Design review of a nanobody against a SnoaL-like domain-containing protein

A leucine on one strand of the target, a SnoaL-like domain-containing protein from Actinomycetes, meets three side chains of the starting nanobody at once. The site extends from there to a helix and to the target's last residues.

Target sequence: MSEIIEATELAARRLLIDYTRDMAQSDEDPALIVDRTMTDDVVWVTNGTALTRDQLIAHAAPARKNATDGEMLIDELLVDGSRFAARCRLVAEHRKLGRVSMDWILTGEVAEDGRVRRIHQLTRST

Starting nanobody: EVQLVESGGGLVQPGGSLTLSCAASGSTFIPYLMAWYRQAPGKKRELVAEIKLDGSTKYMDSVKGRFTISRDNAKNSVYLQMNSLRAEDTAVYYCAAYTLGPGYDTIRHWGQGTLVTVSS

That leucine is target L97, and its binder partners are Y32 in CDR1 and L100 and T106 in CDR3. Numbering is sequential along each chain, and all mutations are in the binder. Every structure and outcome here is a computed prediction, untested by experiment. Each mutant is built on and compared with the baseline, the best design so far.

L100M replaces the CDR3 leucine that rests against target L97, V100 and M102. The modelled interaction gets weaker. Methionine keeps only M102 of the three, and the binder shifts, losing the backbone hydrogen bond from its G103 to target A63. Leucine's shape probably fits this hydrophobic patch better.

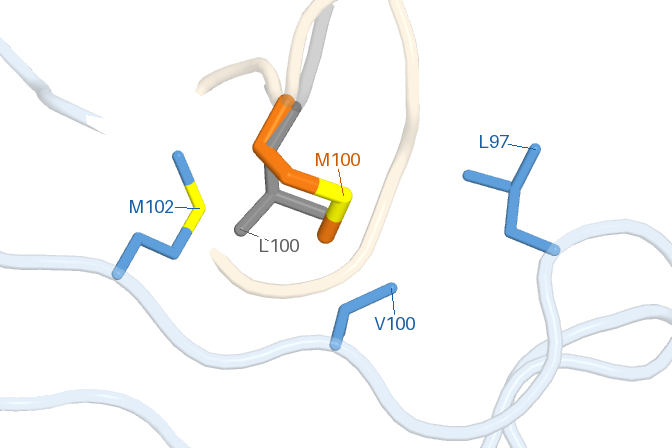
L100M with the old binder laid onto the new pose, the old side chain gray, the new one orange, and target L97, V100 and M102 blue. These views use one predicted model apiece and draw its polar contacts as dashes; only those that persist from model to model count as bonds in the text.

K52W in CDR2 and Y98D in CDR3 alter two neighbours of target K96, which the lysine grazes and the tyrosine lies against. This mutant scores far below the baseline. It has no reliable pose, so added bulk and the lost tyrosine ring are only possible causes.

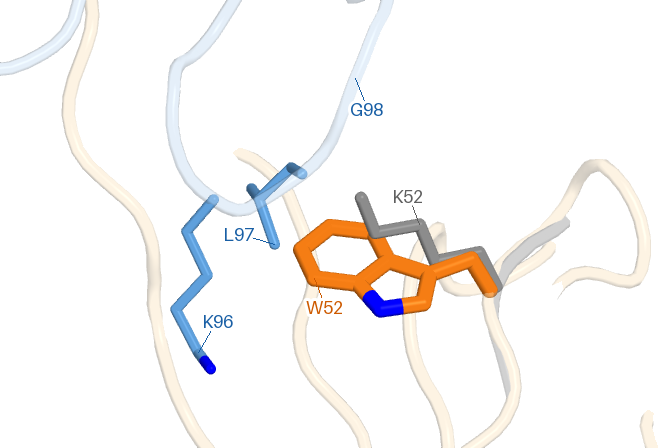
K52W laid onto the earlier pose, beside target K96, L97 and G98.

T28Q changes a CDR1 threonine that brushes target R124, and T106L changes one that leans on target L97. Together they weaken the modelled interaction. The binder's placement is uncertain, leaving no contacts to explain why.

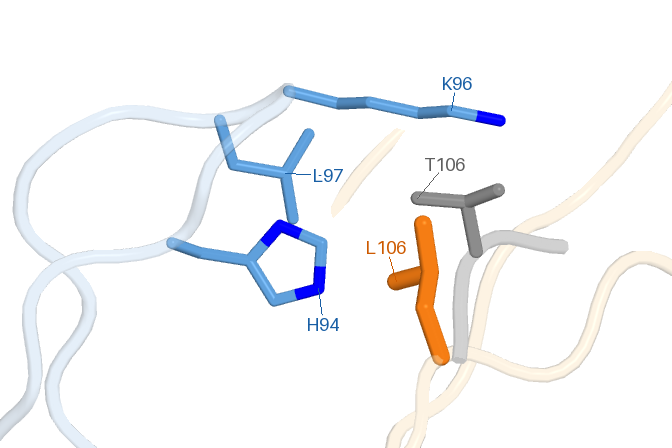
T106L beside target H94, K96 and L97.

L100V shortens the leucine on target L97, V100 and M102, and Y104Q replaces a ring lying among target A63, A67, L90, A92 and V100. The modelled interaction gets much weaker, with no trustworthy pose. Both remove hydrophobic surface, but their effects cannot be separated.

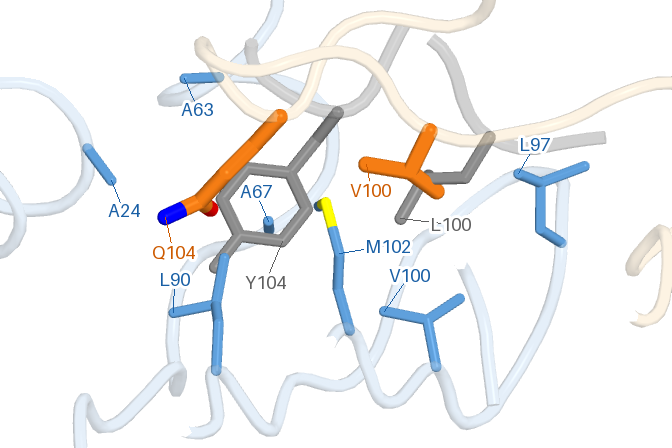
Y104Q and L100V with target A24, A63, A67, L90, L97, V100 and M102.

Y98F removes the hydroxyl from the ring against target K96, while L100F puts a ring where leucine meets target L97, V100 and M102. The pair scores below the baseline, which remains the starting design. No dependable pose emerges; crowding of the patch or loss of the hydroxyl could be responsible.

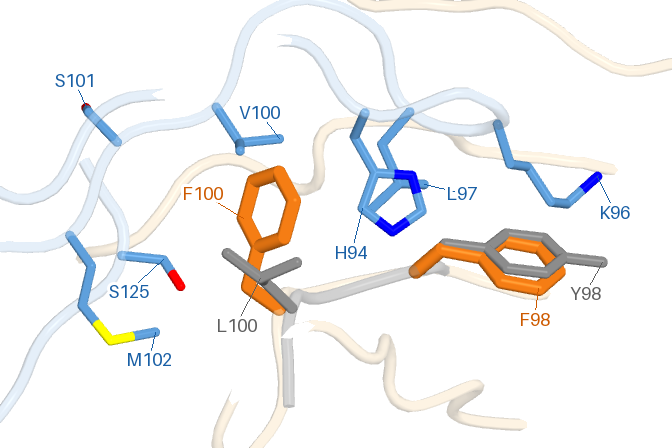
L100F and Y98F laid onto the earlier pose, near target K96, L97, V100 and M102.

T106L alone enlarges the threonine touching target L97. It scores below the baseline and cannot be placed reliably. This mutation therefore hurts without T28Q, suggesting that a small, partly polar side chain suits the position.

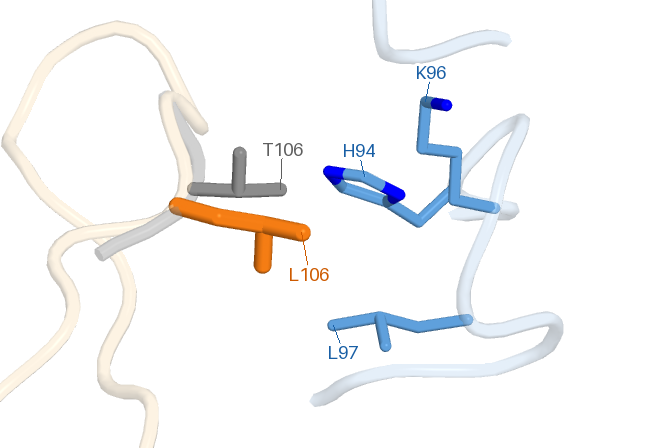
T106L near target H94, K96 and L97.

F29L exchanges the CDR1 ring resting on target S125 for leucine. The modelled interaction weakens sharply. The pose is unresolved, but a flat aromatic face may cover the end of this strand in a way leucine cannot.

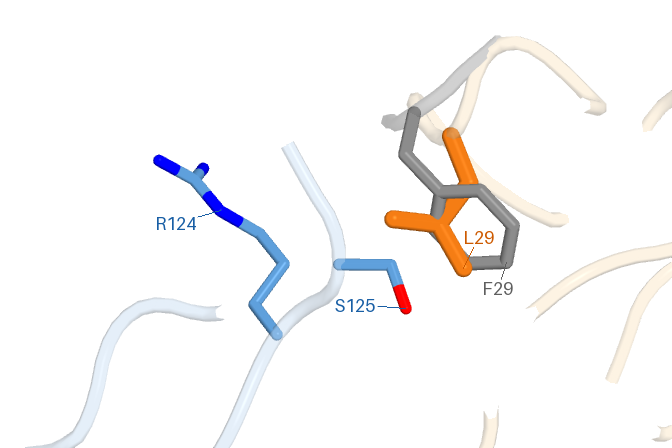
F29L laid onto the earlier pose, with target R124 and S125.

Y98K and T106A replace side chains that contact target K96 and L97, respectively. The mutant lands far below the baseline, without a settled pose. Repulsion between the two lysines is plausible, though alanine also offers less surface.

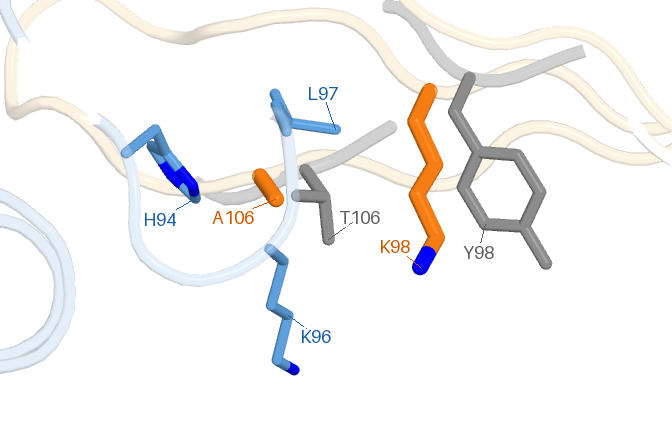
T106A and Y98K with target H94, K96 and L97.

In CDR3, G101A changes a glycine with no steady contact, and D105Y an aspartate against target P62. The modelled interaction gets stronger, and both are carried forward. Binder Y105 spans H59 and P62 on the target helix, while A101 grazes target M102. Binder I30 takes over from F29 at target S125, and the salt bridge from binder E50 to target K96 disappears. Wider helix coverage or a stiffer loop could explain the gain.

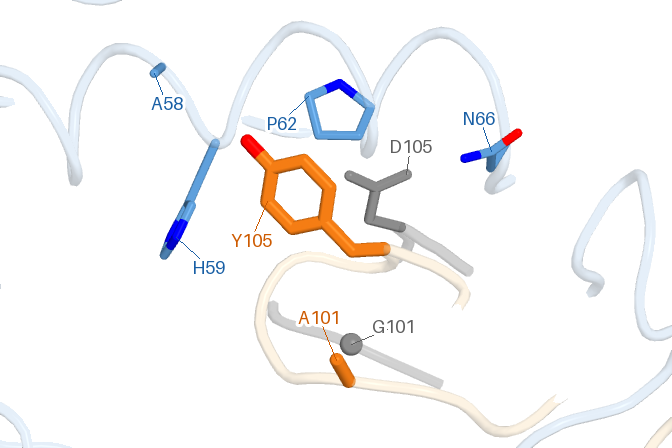
D105Y and G101A with target A58, H59, P62 and N66.

L53R replaces a CDR2 leucine that has no lasting contact with the target. It scores above the baseline and is kept. The arginine hydrogen bonds to the backbone of target T126, and binder F29 displaces I30 at target S125 and T126. A long hydrogen bond donor apparently reaches a partner unavailable to leucine.

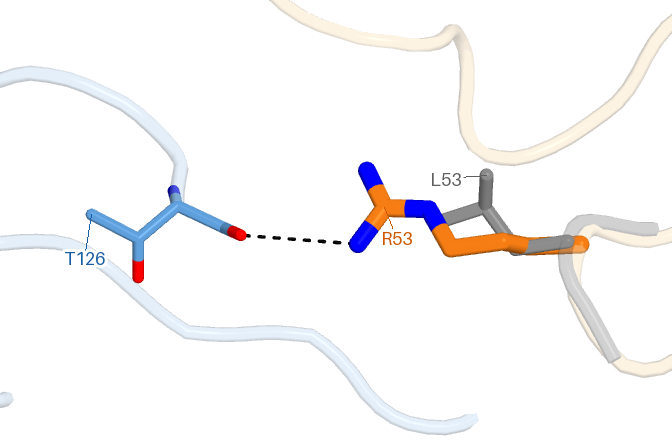
L53R with target T126.

Y32A removes the tyrosine that touches target L97, V100 and S125 and bonds to the S101 backbone; R53N shortens the residue bonded to target T126. The modelled interaction becomes far weaker. Alanine retains only L97 and asparagine holds nothing steadily, so both losses may contribute.

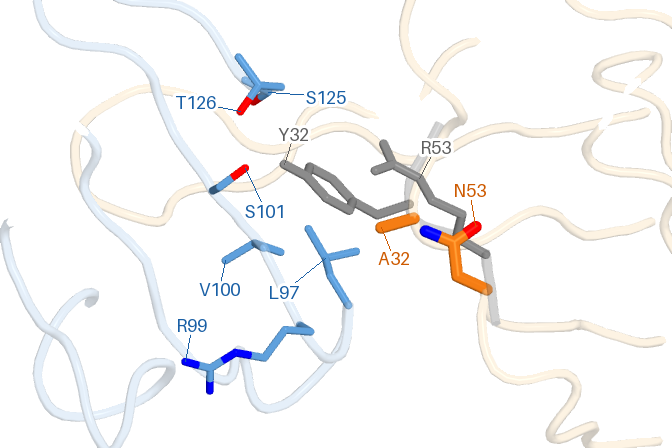
Y32A and R53N with target L97, V100, S101, S125 and T126.

Y98W enlarges the ring against target K96. The mutant scores about level with the baseline and is not kept. Tryptophan reaches target L97 as well as K96, which suggests room for a larger ring but little benefit.

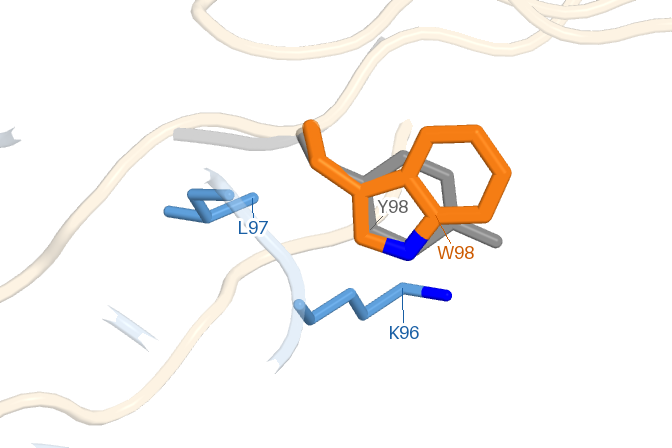
Y98W with target K96 and L97.

Y104L replaces the ring now contacting target A63, A67, L90, A92 and H94, while Y105D restores aspartate at target P62. The modelled interaction strengthens, making this the baseline. Leucine lies against only A63 but keeps its backbone hydrogen bonds to target N66 and H94, and aspartate still meets P62. Binder P102 regains target H59, and G103 its bond to target A63. Smaller side chains may let the loop settle against the helix.

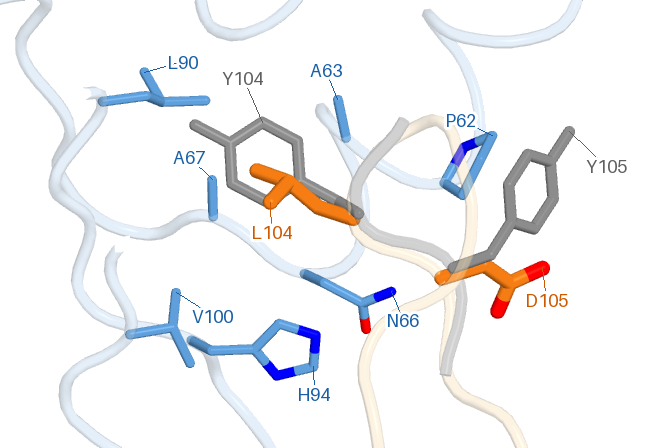
Y104L and Y105D with target P62, A63, N66, A67, L90 and H94.

K52N changes a lysine now resting on target L97, and L104Y returns tyrosine in place of the leucine at target A63. This pair scores below the baseline. Asparagine only skims the target. Tyrosine recovers broad contacts, yet binder P102 and G103 lose their hold on the helix, so loop seating may matter more than bulk. Neither mutation is isolated.

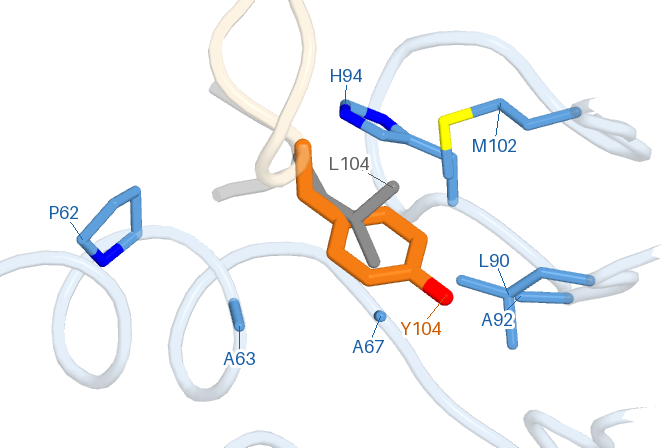
L104Y with target A63, A67, L90, A92, H94 and M102.

Y32G strips away the tyrosine that meets target L97, V100, S101 and S125, and G103S alters the glycine bonded to target A63. The result is a weaker modelled interaction. Binder G32 scarcely reaches L97, while S103 touches target H59 but lacks the backbone bond. Either loss could account for the decline.

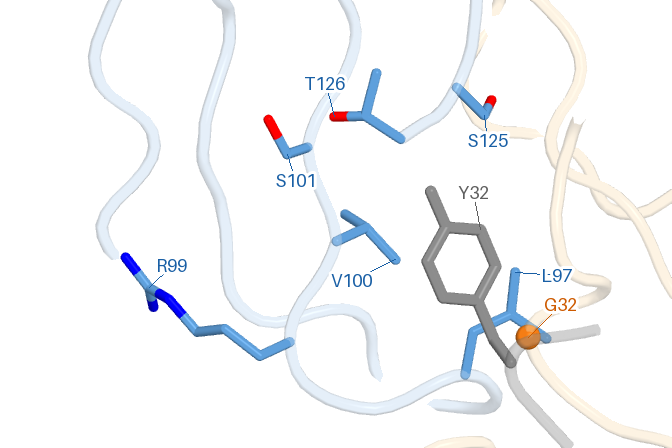
Y32G with target L97, V100, S101 and S125.

T28I changes a threonine now without steady contact, and F29N replaces the ring on target S125 and T126. The mutant scores below the baseline. Isoleucine brushes target R124 and asparagine bonds to the S125 backbone, while binder P102 and G103 lose their helix contacts. The new bond probably does not make up for the ring.

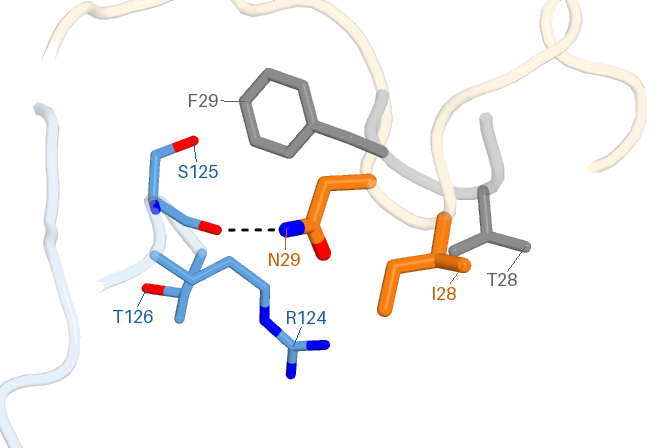
F29N and T28I with target R124, S125 and T126.

The best design overall carries L53R, G101A and Y104L. It scores far above the start, and its interface is predicted with moderate confidence.

Final nanobody: EVQLVESGGGLVQPGGSLTLSCAASGSTFIPYLMAWYRQAPGKKRELVAEIKRDGSTKYMDSVKGRFTISRDNAKNSVYLQMNSLRAEDTAVYYCAAYTLAPGLDTIRHWGQGTLVTVSS

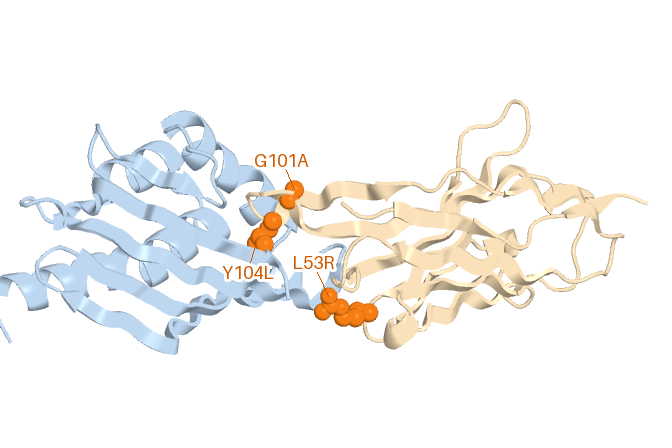
The final complex, target pale blue and binder pale orange, with side chains that differ from the start as orange spheres.

The predictions favor a binder that surrounds target L97, with Y32 and L100 covering the adjacent hydrophobic patch and L33, K52 and T106 alongside. At target K96 they favor tyrosine or tryptophan at binder position 98; the E50 salt bridge is also present in the final design. The target's last residues suit an aromatic F29 and the long donor R53. Along the helix, the preferred CDR3 has P102, G103, L104 and D105, preserving backbone hydrogen bonds to target A63 and N66, as well as strand residue H94.

The clearest things to avoid are leucine at binder positions 29 and 106 and methionine at 100. Charge at 98, valine or phenylalanine at 100, and loss of the ring at 32 also look unfavorable, though that evidence comes only from paired mutations.